Interviewer: The target is a DUF971 domain-containing protein from Paraburkholderia.

Target sequence: MNTPLEVRNAPDALSLVWPSGETQRFAHADLRRACPCAACRSARLGGNTLEIAEAIRVREIAPMGYGVQLVFSDGHDRGIFPWRWFEQFDARR

Starting nanobody, numbered sequentially: QVQLVESGGGSVQAGGSLRLSCAASGTILSSYVVGWFRQAPGKEREGVAALSDARGATYYADSVKGRFTVSLDNAKNTVYLQMNSLKPEDTALYYCAAYEVESTGYTIRYLKTYWGQGTQVTVSA

Predicted structure:
């Protein structure tokens, strides 16, 4: 499991820089819709549409050992995104 | 030089409890992001529990939530993992890790990661 060199929270996107030099960029709303916390995952499996404002932003990022915690502008702070989650996007490319 | 030493592992029967310790020297753990990891034979290392330095929040893998508790004792410069209601699938080599980071409101830069040597936990049925 790789740890990124940098996680940057820009006004409209989250970006990661990996030791390989590869970079990733994610829109804030996409991160909120994909939040892997138990409550969000359960809501998606139950068929409920998450009510995500288009203006949603990542308000704060906090380092975790195996991922990053994202705090969203709607007050949702349960989202800890493991590095494996980000690596899965890389594997699809 | 930062060094981490895990202790407290051992053999217990299912349903038992253990408390792991991660003692640090050469630094103050409260200035680091600290996490517990485990690796069972033939499996990838997985995150078990972590302390977030930004909000003081704790995180637990779904498989241990409600059974494990992570805590920091600043006076002893030691992080603990209290493991209750242990199951055979908790059998693994347990590691602590300390992450040196530079963090602003916009950017986290991961500088260096320190790992302990690990402590074995074996849970028999």
């Amino acid at each position: 499991m790789n740890t990124p060199l940098e996680v940057r929270n820009a006004p409209d996107a989250l970006s990661l820089v990996w030791p390989s030099g590869e970079t990733q960029r994610f829109a804030h709303a996409d991160l909120r819709r994909a939040c892997p916390c138990a409550a969000c995952r359960s809501a998606r499996l139950g068929g409920n549409t998450l009510e995500i404002a288009e203006a949603i932003r990542v308000r704060e990022i906090a380092p975790m050992g195996y991922g990053v915690q994202l705090v969203f502008s709607d007050g949702h702070d349960r989202g800890i995104f493991p590095w494996r989650w980000f690596e899965q996007f890389d594997a699809r490319r | 030089q930062v060094q981490l030493v895990e202790s407290g592992g051992g053999s217990v029967q299912a349903g038992g409890s253990l408390r792991l310790s991660c003692a640090a020297s050469g630094t103050i753990l409260s200035s680091y992001v600290v996490g517990w990891f485990r690796q069972a034979p033939g499996k990838e290392r997985e995150g078990v529990a972590a302390l977030s330095d930004a909000r003081g929040a704790t995180y637990y893998a779904d498989s241990v939530k409600g059974r494990f508790t992570v805590s920091l004792d600043n006076a002893k410069n030691t992080v603990y993992l209290q493991m209750n209601s242990l199951k055979p699938e908790d059998t693994a080599l347990y590691y602590c890790a300390a992450y040196e980071v530079e963090s602003t409101g916009y950017t986290i830069r991961y500088l260096k990661t320190y790992w302990g040597q690990g402590t074995q936990v074996t849970v028999s049925a």

Designer: All structures and binding changes here come from computer predictions, not laboratory measurements.

Interviewer: The first trial is Leu51→Ile/Thr107→His in the binder. Is it predicted to improve on the starting design, our reference?

Designer: No, it is roughly equal. Position 51, in CDR2, only grazes target Met64 with either side chain. In CDR3, Thr107 rests against target Glu6, whereas histidine hydrogen-bonds to it and reaches target Arg8. The binder's Ser103 also meets target Pro63, and its Gly105 forms a backbone hydrogen bond with target Ile61, yet these additions bring no clear gain.

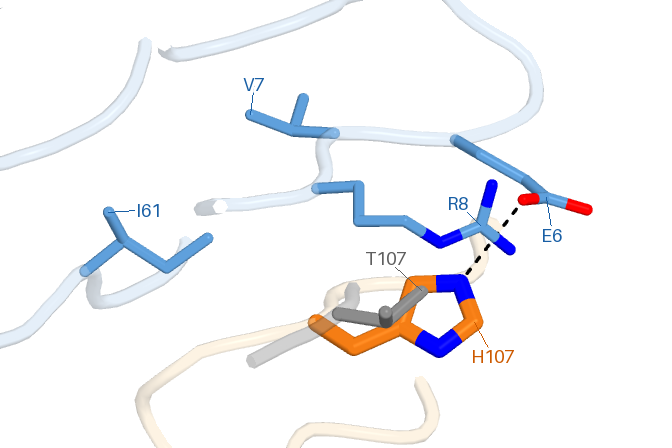
Thr107→His near target Glu6, Val7, Arg8 and Ile61, with the old side chain gray, the new one orange and target residues blue. Throughout, dashed lines are the polar contacts of just the one model drawn; the text goes by what most predictions agree on, which may be fewer bonds.

Interviewer: Will Leu51→Ile/Ile108→Arg let the binder engage the target more strongly?

Designer: No, less strongly, the prediction says, and the complex has no reliable arrangement. Binder Ile108 in CDR3 hydrogen-bonds through its backbone to target Val7 and lies against target Ile61, Ala62 and Pro63. Since Ile51 was tolerated in the previous trial, I suspect the long, charged arginine suits this hydrophobic patch poorly.

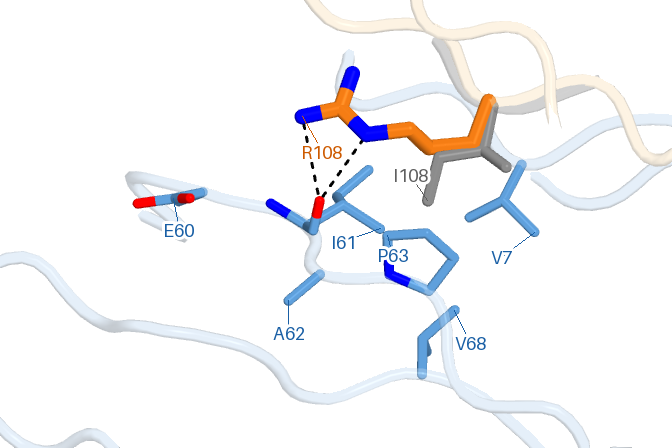
Ile108→Arg near target Val7, Ile61, Ala62 and Pro63.

Interviewer: Is Asp53→Thr/Ile108→Gly expected to enhance or reduce affinity?

Designer: It is expected to reduce it, again without a trustworthy binding geometry. Binder Asp53 in CDR2 only brushes target Pro63, so the likelier cause is Gly108, which removes the hydrophobic side chain and makes the backbone more flexible.

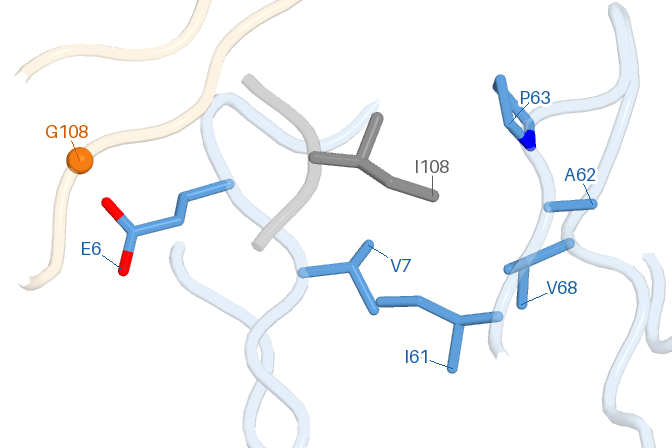
Ile108→Gly, laid onto the earlier design's pose, near target Val7, Ile61, Ala62 and Pro63.

Interviewer: What is the expected outcome of Ser52→Asn/Thr107→Tyr?

Designer: Binding is predicted to improve, so this becomes the reference. In CDR2, Asn52 keeps serine's contact with target Met64 and adds a hydrogen bond to the backbone of target Pro63. Tyr107 hydrogen-bonds to target Glu6 and lies against both it and Arg8. Binder Arg55, Ala57 and Ser103 gain contacts along the target's Ala62 to Met64 stretch, while binder Arg109 slips off target Glu6. Either replacement, or both, could explain the gain.

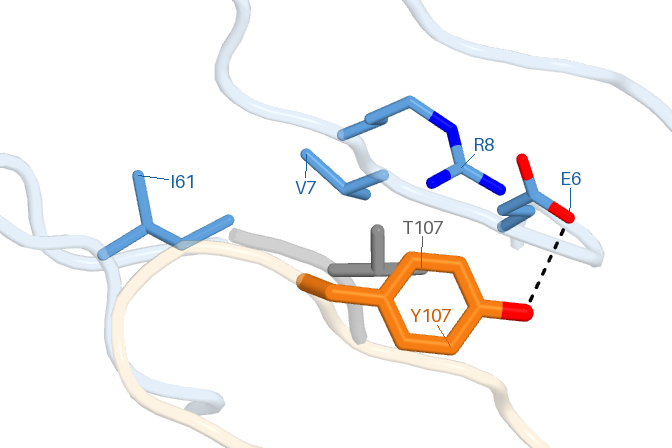
Thr107→Tyr near target Glu6, Val7, Arg8 and Ile61.

Interviewer: How should Tyr99→Ile/Ile108→Thr affect complex formation?

Designer: It is predicted to be strongly disfavoured, with no dependable docked structure. Binder Tyr99 in CDR3 touches target Gly65 and hydrogen-bonds to its backbone, a bond an isoleucine side chain cannot make. Threonine at 108 is also smaller and more polar than isoleucine, so both replacements may contribute.

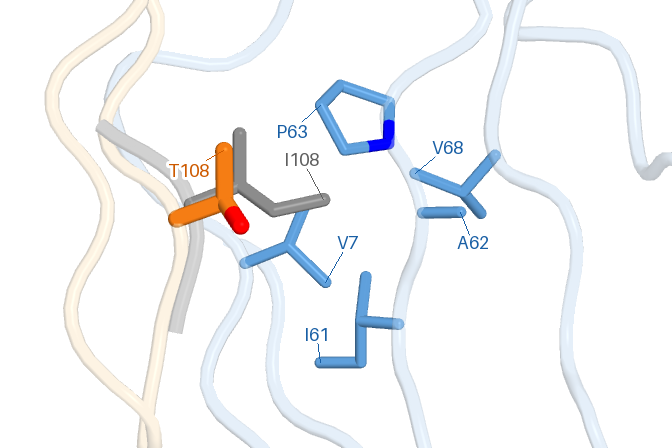
Ile108→Thr near target Val7, Ile61, Ala62 and Pro63.

Interviewer: After Arg55→Gln/Tyr107→Leu, how well does the binder bind?

Designer: Less well than the reference, according to the prediction. Arg55 in CDR2 forms a salt bridge with target Glu60, touches Ala62 and hydrogen-bonds to Gln69. Neutral glutamine merely skims the first two. Leu107 still covers target Glu6 and Arg8 but loses the hydrogen bond. Binder Tyr106 gains contact with target Asn9, apparently too little to offset the lost polar interactions.

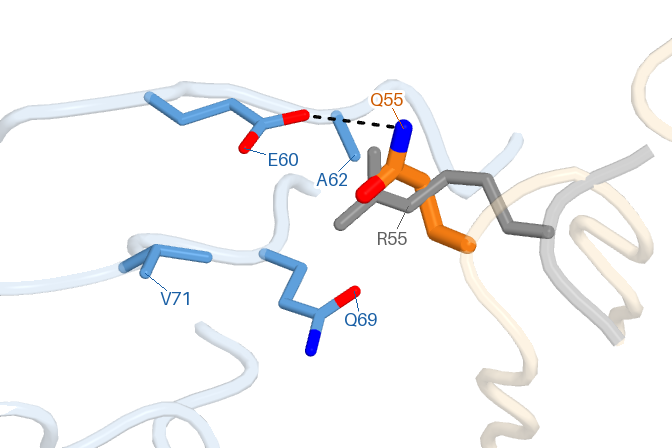
Arg55→Gln near target Glu60, Ala62, Gln69 and Val71.

Interviewer: Is Val33→Pro predicted to be an improvement?

Designer: Yes, an improvement, and it is carried forward as the reference. This CDR1 position sits against target Pro63 and Met64 before and after. The new contacts appear elsewhere: binder Ala50 meets target Gly65, and binder Tyr99 meets target Trp83. Proline restricts the backbone, so it may help the neighbouring parts settle onto the target.

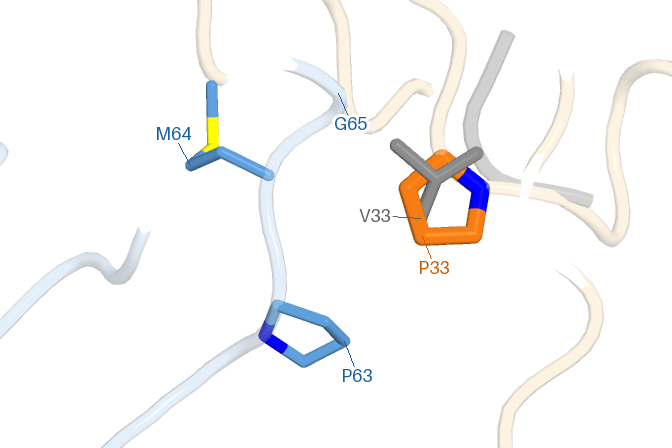
Val33→Pro near target Pro63, Met64 and Gly65.

Interviewer: Will Arg109→Val make the binder engage more strongly?

Designer: No, about as strongly in the model, so the reference stands. Arg109 in CDR3 had a salt bridge with target Glu6 in the starting design, but now only grazes target Leu5 and Glu6. Valine does the same, suggesting that the charge is dispensable here.

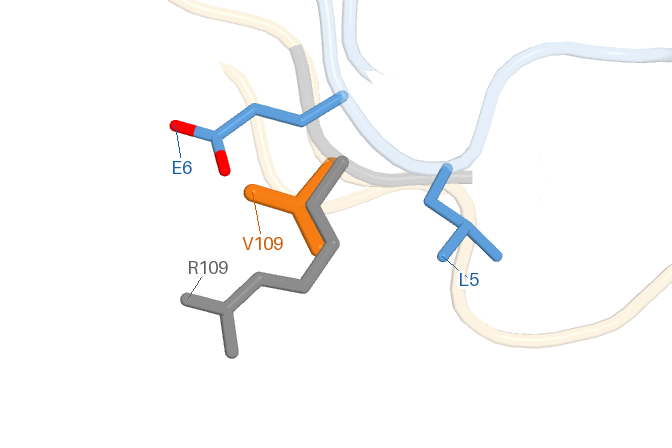
Arg109→Val near target Leu5 and Glu6.

Interviewer: Would you expect Arg55→Gly/Arg109→Thr to raise or lower affinity?

Designer: It is expected to lower it. Gly55 has no lasting contact with the target, giving up arginine's hold on Glu60, Ala62 and Gln69. Binder Tyr107 also lies less closely against target Glu6. Thr109 stays as peripheral as arginine was, which points to position 55 as the main cause.

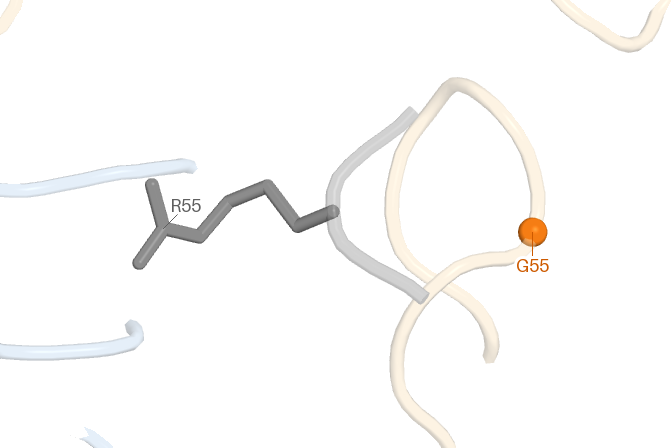
Arg55→Gly, with the old binder laid onto the new pose and no target residue close enough to be drawn.

Interviewer: What binding outcome is expected from Gly105→Ala/Tyr106→Lys?

Designer: Binding is expected to diminish. Both CDR3 positions keep their backbone hydrogen bonds, 105 to target Ile61 and 106 to target Asn9. However, Ala105 now presses against target Glu60, and binder Arg55 loses both its salt bridge to that residue and its contact with target Ala62. The added methyl group may crowd the arginine out, though the lysine could also matter.

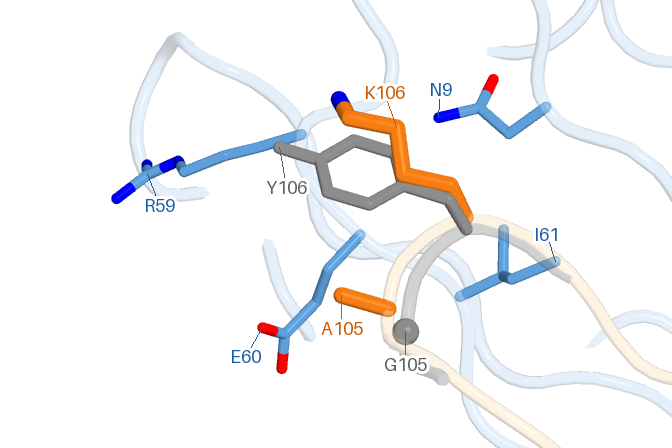
Gly105→Ala/Tyr106→Lys near target Asn9, Arg59, Glu60 and Ile61.

Interviewer: What do you predict for complex formation with Tyr106→Asn/Ile108→Tyr?

Designer: It should be strongly disfavoured. Asn106 keeps the backbone bond to target Asn9 and adds a further hydrogen bond and close contact there. Tyr108 keeps its backbone bond to target Val7, but of isoleucine's side-chain partners, Val7, Ile61, Ala62 and Pro63, only Pro63 remains. Binder Ala50, Tyr99 and Tyr110 lose contacts too. I infer that the ring is too bulky to fit and disturbs the wider interface.

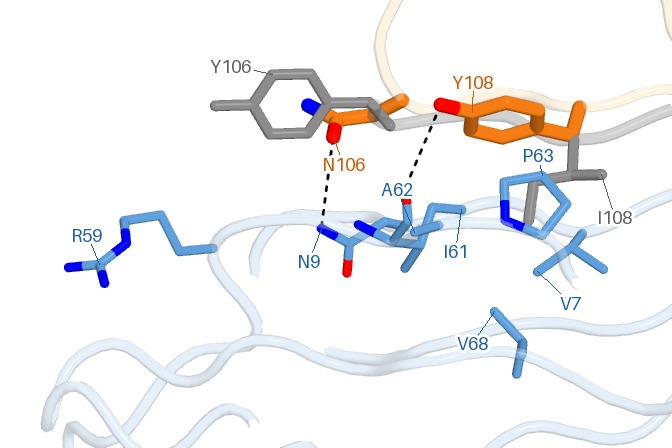
Tyr106→Asn/Ile108→Tyr near target Val7, Asn9, Ile61, Ala62 and Pro63.

Interviewer: How well does the binder do after Pro33→Ile/Tyr110→Phe?

Designer: It is predicted to bind far less well. Ile33 still touches target Pro63 and Met64, but the Ala50 and Tyr99 contacts that arrived with proline disappear. In CDR3, Phe110 keeps tyrosine's contacts with target Thr3, Pro4 and Trp83 and its backbone bond to Leu5. Lacking the hydroxyl, it loses hydrogen bonds to target Trp83 and the Gly67 backbone. The trial cannot separate the two effects.

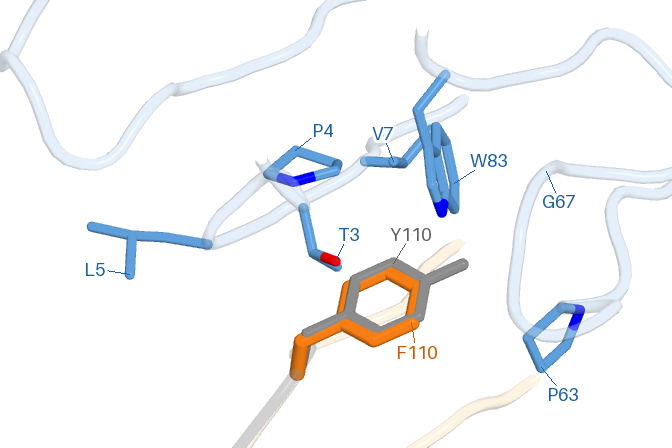
Tyr110→Phe near target Thr3, Pro4, Leu5, Gly67 and Trp83.

Interviewer: Is Arg55→Trp/Tyr106→Ala predicted to improve on the reference?

Designer: No, it is a step backward. Trp55 lies against target Glu60 and Ala62, but has neither the salt bridge nor the hydrogen bond to target Gln69. Ala106 preserves the backbone bond to target Asn9. Bulk at 55 seems a poor substitute for positive charge.

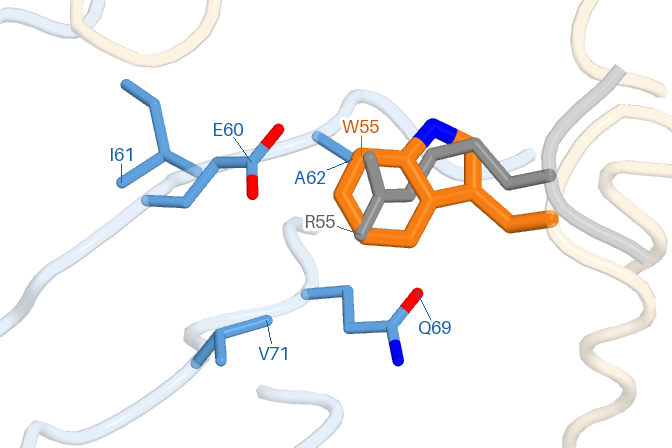
Arg55→Trp near target Glu60, Ala62 and Gln69.

Interviewer: Will Tyr106→Leu/Ile108→Thr strengthen engagement?

Designer: No, it is predicted to weaken it. The backbone bonds to target Asn9 and Val7 survive, but Thr108 nestles only against target Pro63, leaving the rest of the hydrophobic patch. Binder Arg109 regains its salt bridge with target Glu6 as Tyr107 eases away from that residue. Poor filling at 108 is the likeliest explanation.

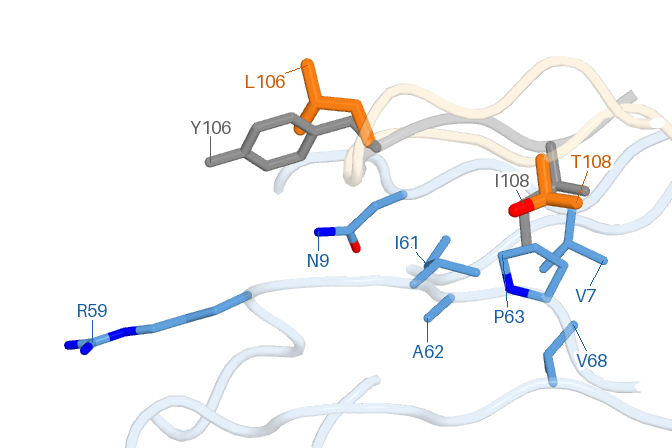
Tyr106→Leu/Ile108→Thr near target Val7, Asn9, Ile61, Ala62 and Pro63.

Interviewer: Is Tyr99→Phe/Tyr107→Thr expected to enhance affinity or reduce it?

Designer: It is expected to do neither, and the reference stays. Phe99 touches target Gly65 and Trp83 just as tyrosine does. Thr107 still meets target Glu6 but loses the hydrogen bond and the contact with target Arg8. Meanwhile, binder Arg109 recovers its salt bridge to Glu6, which may compensate.

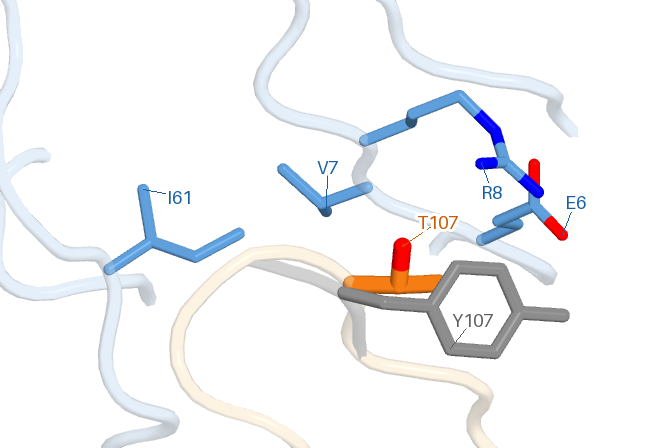
Tyr107→Thr near target Glu6, Val7, Arg8 and Ile61.

Interviewer: What is the likely outcome of Asp53→Tyr/Tyr106→Asn?

Designer: The predicted outcome is improved binding, making this the reference. Position 53 has no persistent target contact with either residue. Asn106 adds a hydrogen bond and close contact to target Asn9 on top of the backbone bond, though binder Tyr99 leaves target Trp83. Amide side chains pair well, so asparagine is the plausible contributor, but an indirect effect of Tyr53 remains possible. This also suggests that Tyr108 was the problem when Asn106 appeared earlier.

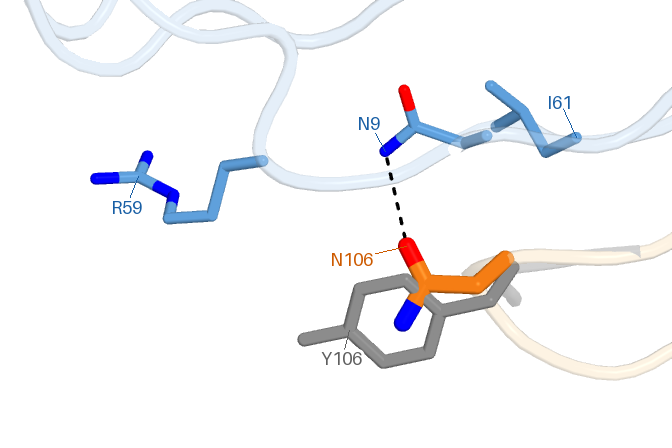
Tyr106→Asn near target Asn9, Arg59 and Ile61.

Interviewer: And how does Ser31→Thr affect complex formation?

Designer: It is predicted to leave it essentially unaffected. Neither side chain at this CDR1 position makes sustained contact with the target, so the reference keeps serine.

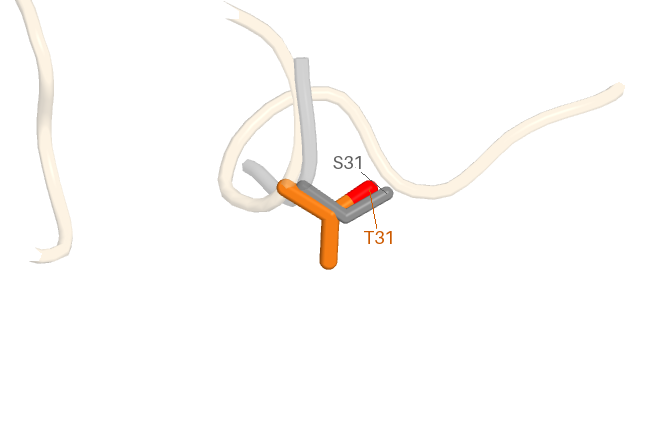
Ser31→Thr, with no target residue close enough to be drawn.

Interviewer: Which design is best overall?

Designer: The one carrying Val33→Pro/Ser52→Asn/Asp53→Tyr/Tyr106→Asn/Thr107→Tyr. It is predicted to bind far better than the starting nanobody, with a confidently modelled interface.

Final sequence: QVQLVESGGGSVQAGGSLRLSCAASGTILSSYPVGWFRQAPGKEREGVAALNYARGATYYADSVKGRFTVSLDNAKNTVYLQMNSLKPEDTALYYCAAYEVESTGNYIRYLKTYWGQGTQVTVSA

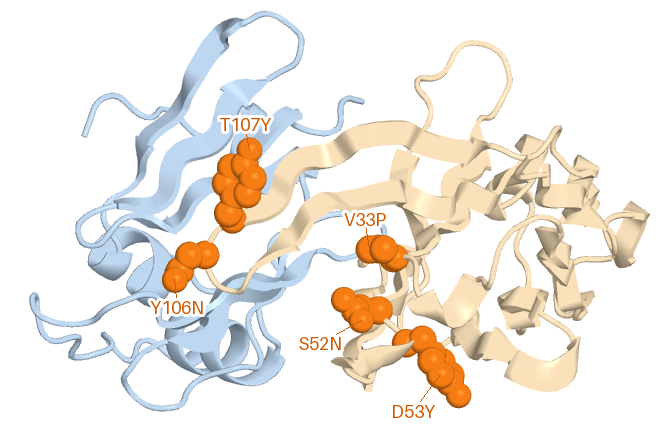
The whole final complex, with the target pale blue, the binder pale orange and side chains that differ from the start as orange spheres.

Interviewer: So what does this target want from a binder?

Designer: The predictions favor a CDR3 that pairs its backbone with target Leu5, Val7, Asn9 and Ile61, with well-fitted side chains along it. Ile108 fills the patch formed by target Val7, Ile61, Ala62 and Pro63. Tyr110 lies against target Thr3, Pro4 and Trp83, and Asn106 complements target Asn9. Target Glu6 seems content with either Tyr107 or Arg109 as its partner, and an aromatic ring at binder 99 suits target Gly65.

Outside CDR3, they favor positively charged Arg55 opposite target Glu60, and Pro33 and Asn52 beside target Pro63 and Met64. Binder Phe37 and Tyr59 cover target Tyr66, and framework Glu46 and Asp62 pair with target Arg84 and Arg41, although no trial tests those binder positions.

Avoid charged, polar, tiny or bulky residues at binder 108, neutral ones at 55, and probably a side chain at 105 or loss of the hydroxyl at 110. Those warnings all rest on paired replacements, and are firmest for 108 and 55, where every variant tried is predicted to bind less well.